How does a small protein hold on to a greasy patch edged with charges? That was the problem posed by this site on a bacterial IS5/IS1182 family transposase, where helices display phenylalanines and aliphatic side chains among arginines and acidic residues. Every structure and binding effect here was computed, and none was measured.

The target sequence: MKAFKRYRDYGFFDQDIRLTKLSKLGDPLEKLNQGVDFELFRKVLENGFEKVAKGKGGRRPFDYVMMFKILILQRYYNLSDDQIEYQIKDRMSFMRFLNLTISDDIPDSKTVWNFREQMVNLELVDLVFDLFFKRIRTFRTCCK

The starting binder, a 64-residue minibinder: ERRLLKRLRRHYSEFRDLVVDLINDGGGDDDDDERYILFGFALIFDFLVYLAEIKLRKEEKKEQ

This is the structural model for those sequences.
Amino acid sequence: MKAFKRYRDYGFFDQDIRLTKLSKLGDPLEKLNQGVDFELFRKVLENGFEKVAKGKGGRRPFDYVMMFKILILQRYYNLSDDQIEYQIKDRMSFMRFLNLTISDDIPDSKTVWNFREQMVNLELVDLVFDLFFKRIRTFRTCCK
Amino acid sequence: ERRLLKRLRRHYSEFRDLVVDLINDGGGDDDDDERYILFGFALIFDFLVYLAEIKLRKEEKKEQ
């Protein structure tokens, strides 16, 4: 049998092969992950959203750093809330950037919209700015 | 929010100065690593400015 490629367990190895090919082409999202440590923002995001989560019955849909990175993707590629949901489901480079596997749940457009609104409403913007500039200043002095 | 607008102008000037300093330090390997780090900083900065603009619009609506 040979329709176009082989049908055997390409799912297990083909995904790794395709991601390796993307890296060889120069995946800007892979390099963004390597250059920026997004875990830096985790504590600020978790502390800010902890207030809302405890007051609203404790439901926690998704990792806050992942949601932050989704908003970065949305801004970078100029995508609507609906478009970013679709693109995450469709693009291996986005899934790798977000540290998602094919079996992971993807936030819907309402979840993305609500996360963005909550960042503004919880006044996290200034805290994230301060942390961001601290990182840049540290990067500058570290390389000396 | 008037204070926020002043802070945005300061942040933009600070970011530009830091990027220029990083480019001028142009030491060692001028490899893609520094360029992607600068790209990442610029992207995050642009996003944060966008969120601050949303906050500013919300504050204008509240003042009505």

The binder met the site with two helices. Each mutant was made from the best design so far, the parent, and compared with it.

## Mutant 1

Relative to the parent, F41->N + I44->L + F47->Y was predicted to weaken the interaction. The original side chains had all lain against hydrophobic target residues, with binder F41 touching V36, F132, I136 and F139. Adding polarity there may have been costly, but the mutant could not be placed reliably, so its contacts were unknown.

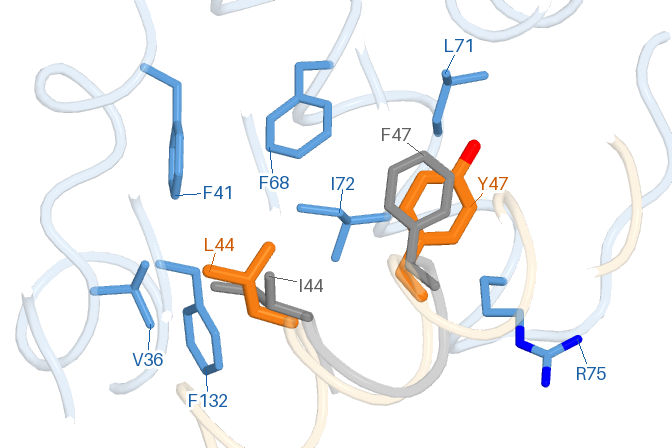
F47->Y and I44->L near target F68, I72 and F132, with old side chains in gray, new ones in orange and target residues in blue. The close-ups each come from a single predicted structure, whose polar contacts are dashed; only those that persist from model to model count as bonds in the text.

## Mutant 2

The predicted verdict on L22->I + L43->I + L48->V was steady binding. The smaller valine kept target F129 but lost V128 and F132, while binder I43 traded target I72 for L32. New contacts from binder Y36 and F39 may have compensated. The parent stayed.

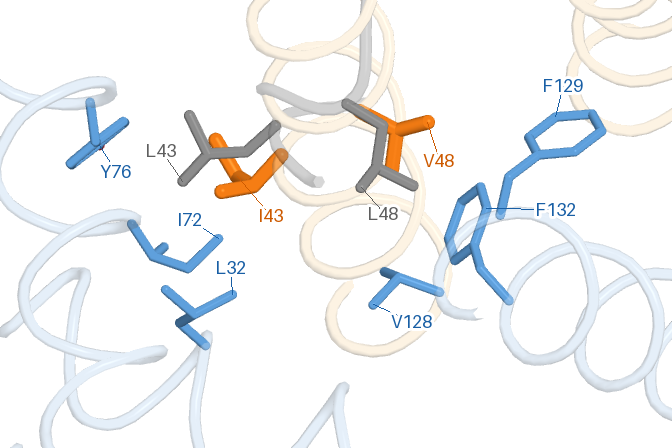
L48->V and L43->I among target L32, I72, F129 and F132.

## Mutant 3

With H11->Y + I37->T introduced, binding was expected to improve, and this became the parent. Binder Y11 still touched target F129 and F133, and binder T37 still touched target G35 and F139. A larger ring might suit those phenylalanines, but the unchanged contacts did not explain the gain.

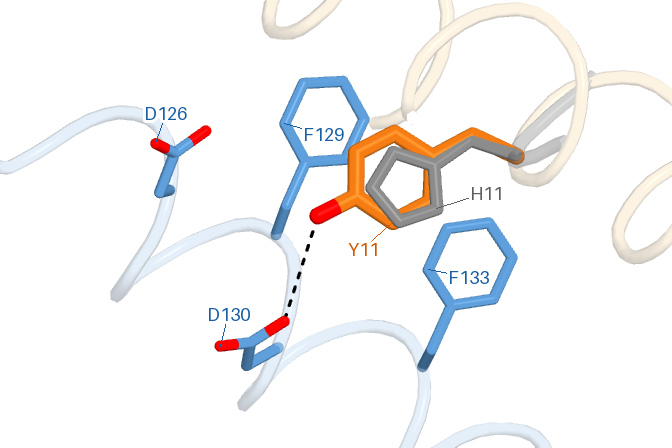
H11->Y beside target D126, F129, D130 and F133.

## Mutant 4

The model said E14->I + L18->S weakened the interface. Binder position 14 lost target F133 and its salt bridge to R137. Serine at 18 left target F133 and I136 and only grazed R140. A charge pair and a hydrophobic cover had gone together, and either could have mattered.

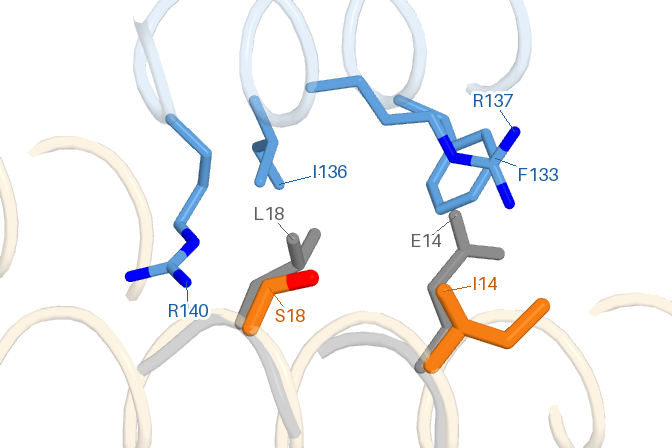
L18->S and E14->I near target F133, I136, R137 and R140.

## Mutant 5

What L18->F + F45->I did to predicted binding was weaken it. The new ring at 18 found no lasting partner, and binder I45 held only target F132, giving up F129 and F133. The binder shifted and lost salt bridges to target D126 and R137, suggesting that shape mattered as well as greasiness.

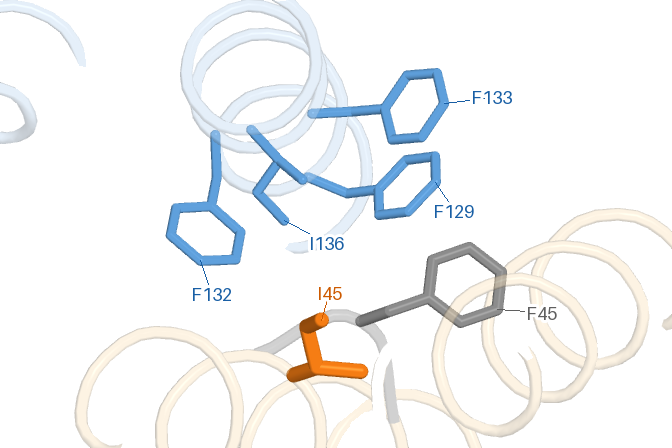
F45->I facing target F129, F132, F133 and I136.

## Mutant 6

Against the parent, L43->I + L48->F gave a weaker computed interaction. Binder F48 kept leucine's partners and added target F68, and binder I43 added target L32. However, binder F15 lost target F132 and binder L18 lost target F133. Perhaps the bulkier ring nudged the first helix away.

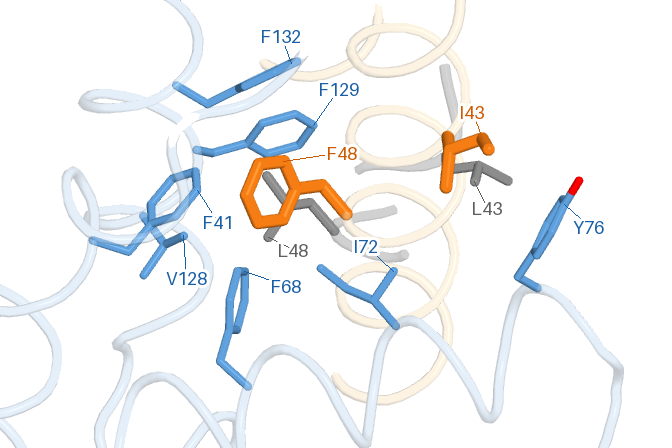
L48->F and L43->I among target F68, Y76, F129 and F132.

## Mutant 7

For L8->F + L48->S, the modelled verdict was much worse binding. Binder F8 reached target F129, but serine at 48 let go of target V128 and F132. A small polar group probably left that hydrophobic patch poorly covered.

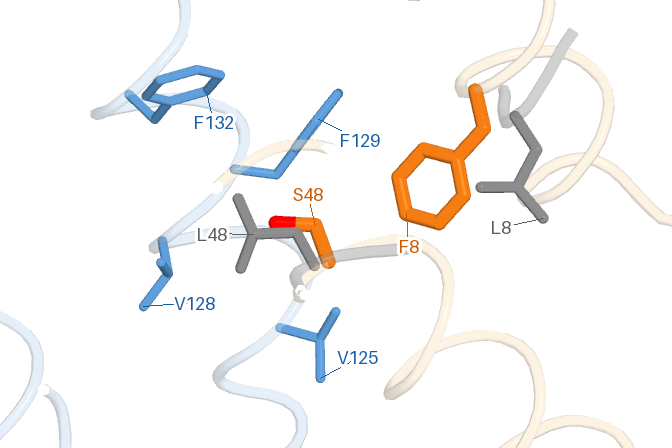
L48->S and L8->F near target V128, F129 and F132.

## Mutant 8

Once R3->F + L4->H + L22->I went in, predicted binding improved, making this the parent. Binder positions 3 and 4 had no lasting target contact before or after. Binder I22 kept target F139 and added R140, though the same substitution had lost R140 in mutant 2. The source of the gain was unclear.

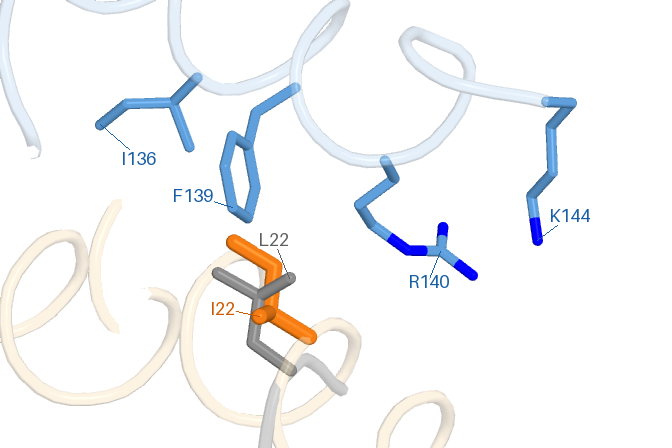
L22->I beside target I136, F139, R140 and K144.

## Mutant 9

According to the model, Y11->M + F45->N + L51->Y greatly weakened the interface. In the parent, binder Y11 now hydrogen-bonded to target D126, binder F45 lay on the target's phenylalanine cluster, and binder L51 met target R116, M119 and V125. No trustworthy arrangement emerged for the mutant, so the damage could not be apportioned.

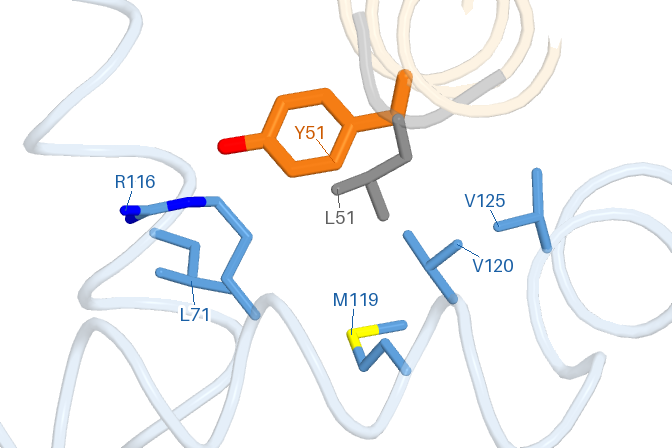
L51->Y near target R116, M119 and V125, with the mutant laid onto the earlier design's pose.

## Mutant 10

The predicted effect of E1->A + L48->S was to weaken binding. Binder position 1 had no steady partner either way, while serine again lost target V128 and F132. That pointed to position 48 as the likelier cause.

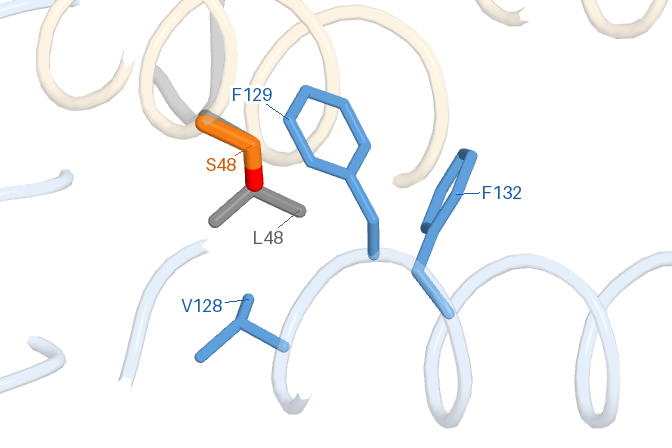
L48->S facing target V128, F129 and F132.

## Mutant 11

Compared with the parent, F3->L + E34->I left the predicted interaction about as strong. Binder position 3 stayed clear of the target, and position 34 lost only a glancing touch on target F139. Little changed at the interface, and the parent was kept.

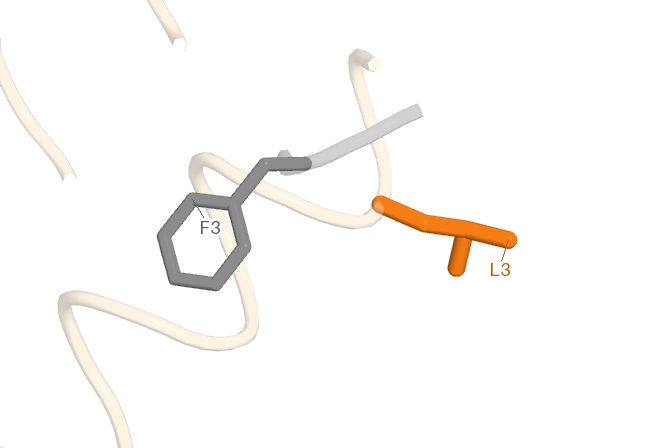
F3->L, with the old binder laid onto the new pose and no target residue close enough to draw.

## Mutant 12

The computed verdict on L43->T + D46->Y + V49->F was again steady. Binder Y46 replaced a salt bridge to target R75 with a hydrogen bond, binder T43 swapped target Y76 for L32, and position 49 still only brushed target F129. These looked like even trades, and none was carried forward.

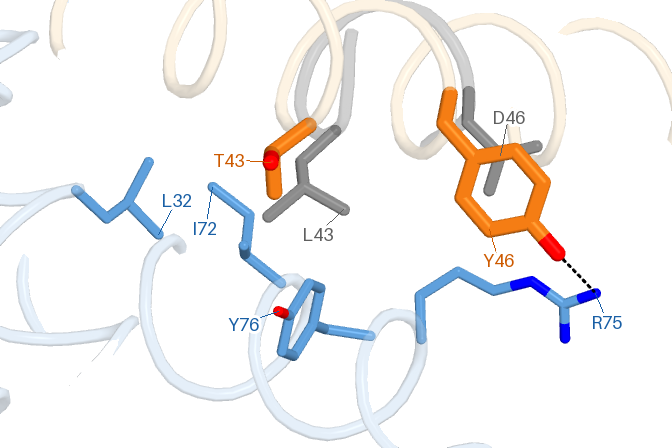
L43->T and D46->Y near target L32, R75 and Y76.

## Mutant 13

With E34->V + Y50->E, binding was expected to improve, and the mutant became the parent. Binder V34 settled against target F139, which glutamate had only skimmed. Binder E50 formed a salt bridge with target R75, where tyrosine had simply rested. Both looked like better chemical matches, though neither was tested alone.

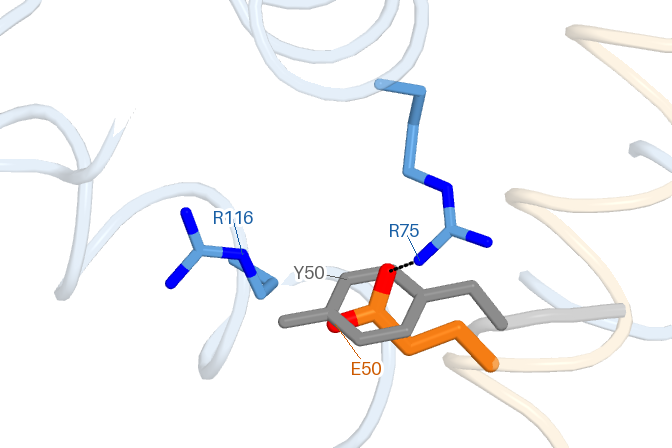
Y50->E beside target R75 and R116.

## Mutant 14

The model had F15->L + F47->Q sharply weakening the interface. Binder L15 no longer reached target I136, binder Q47 lost target F68 and M119, and the hydrogen bond from binder Y11 to target D126 disappeared. The shorter reach at 15, or a polar amide amid hydrophobic neighbors, could have been responsible.

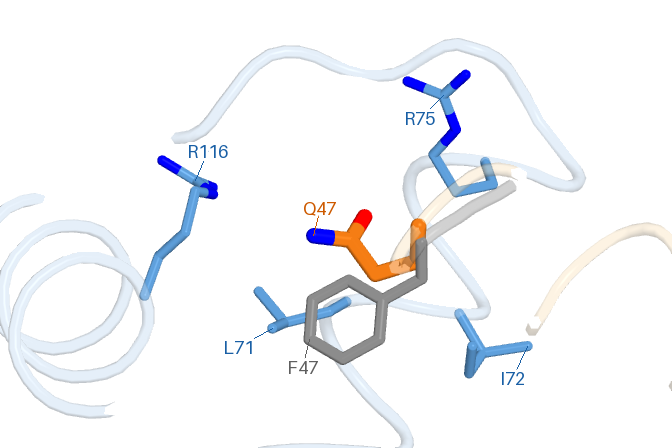
F47->Q near target L71, I72 and R75, with the old binder laid onto the new pose.

## Mutant 15

What Y36->I + D46->E did to predicted binding was leave it about as it was. Binder I36 kept target K31 but lost P28, and binder E46 touched target R75 without the salt bridge. Binder E50 may have been enough for that arginine. The parent stood.

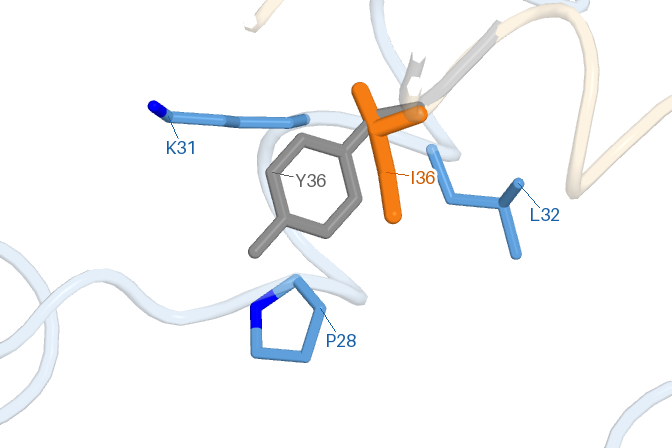
Y36->I near target P28, K31 and L32.

## Mutant 16

Relative to the parent, Y11->F + D21->N + F41->L made the modelled interaction far weaker. Removing the hydroxyl at 11 cost the hydrogen bond to target D126, and neutralizing 21 cost the salt bridge to target R140. Binder L41 fell short of target V36, R135 and F139. Any of these losses could have contributed.

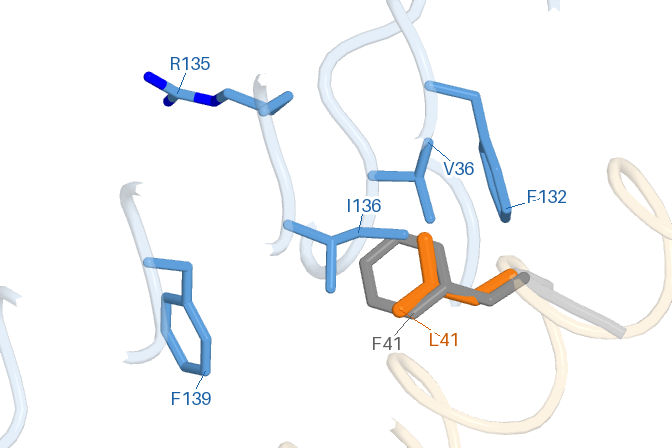
F41->L among target V36, F132, R135, I136 and F139.

## Mutant 17

For F47->A + K55->L, the predicted verdict was improved binding, giving a new parent. Alanine only grazed target L71, I72 and R75, yet binder L48 gained target F68 and binder D25 formed a salt bridge with target R140. Leucine at 55 offered a nonpolar partner to target V120, which lysine had also touched. Losing the ring may have let the binder resettle, or L55 may have outweighed its loss.

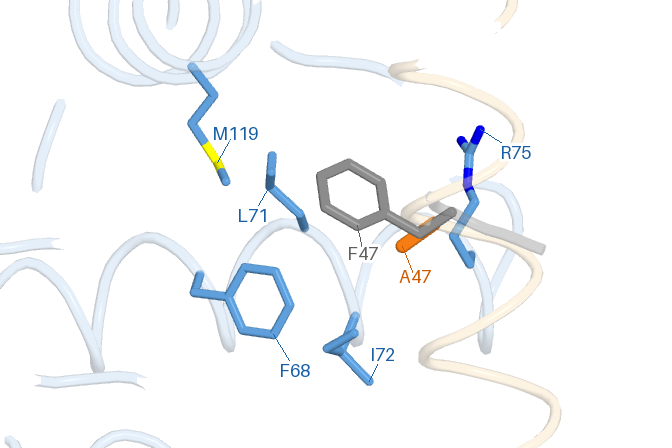
F47->A facing target F68, L71, I72, R75 and M119.

## Mutant 18

When L18->V + I44->L + K58->D was introduced, binding was predicted to weaken greatly. Binder V18 lost target F133 and R137, and binder L44 exchanged target F38 for F68. Binder K58 had formed a salt bridge with target E117 and a hydrogen bond with N121. Aspartate lost both and put negative charge near E117, a likely repulsion.

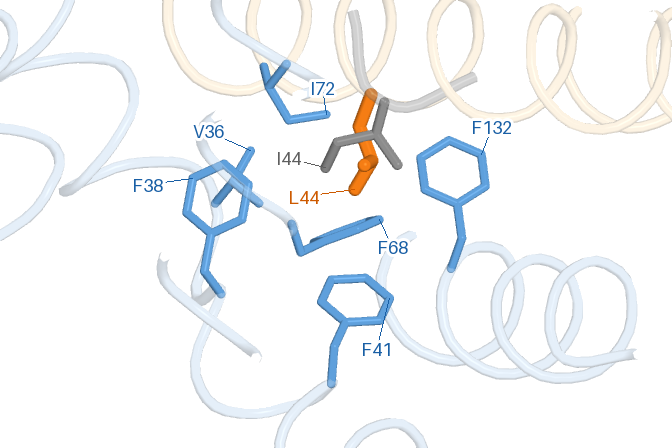
I44->L among target F38, F41, F68, I72 and F132.

## Mutant 19

The model said Y11->K + L43->F weakened the interface. Binder K11 gained a salt bridge to target D126 and still touched F129 and F133, but binder R7 lost close contact with that aspartate. Binder F43 lost target I72. The new charge pair apparently did not repay these losses.

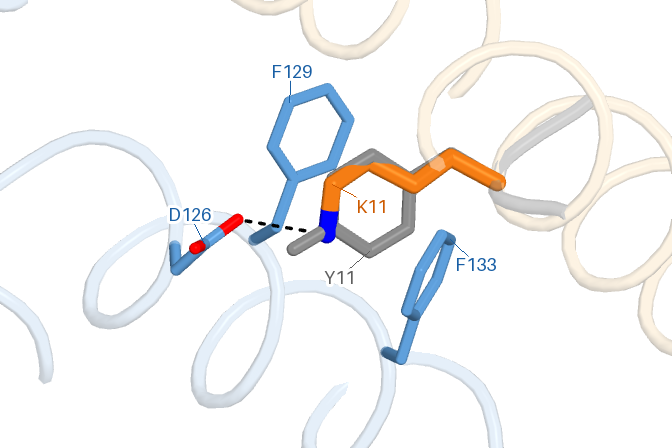
Y11->K near target D126, F129 and F133, with the old binder laid onto the new pose.

## What the target asked for

The best design was mutant 17, with a confidently modelled interface and predicted binding far better than at the start. It carried R3->F + L4->H + H11->Y + L22->I + E34->V + I37->T + F47->A + Y50->E + K55->L.

Its sequence: ERFHLKRLRRYYSEFRDLVVDIINDGGGDDDDDVRYTLFGFALIFDALVELAEILLRKEEKKEQ

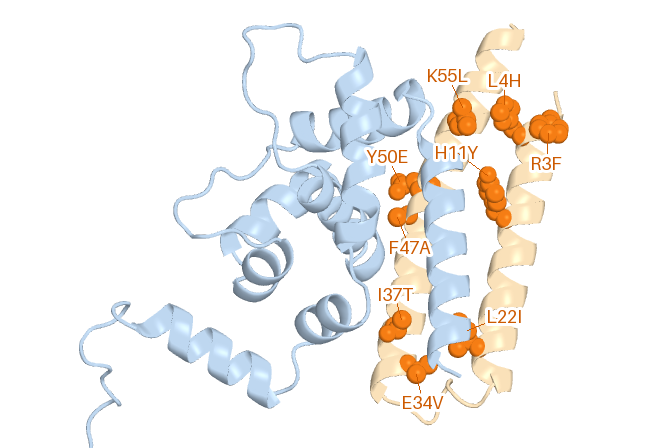
The final complex, with the target in pale blue, the binder in pale orange and side chains that differ from the start as orange spheres.

Because substitutions came in groups, the lessons for single positions were inferences. The predictions favored a hydrophobic core over target F129, F132, F133, I136 and F139, with phenylalanines at binder positions 15, 41 and 45, leucines at 18 and 48, and isoleucine at 44. Binder Y11 suited the boundary, offering a ring to the phenylalanines and a hydroxyl to target D126. Binder L51 and L55 covered target V120.

Around that core, the predictions favored complementary charges: binder R7 with target D126, binder K58 with target E117, and the binder's acidic E14, D21, D25 and E50 with target R137, R140 and R75. Binder positions 3, 36 and 46 seemed forgiving, and 47 did not need a ring. The changes to avoid, by these predictions, were polar side chains in the core, smaller or bulkier replacements for binder L18, serine or phenylalanine at 48, and an acid facing target E117.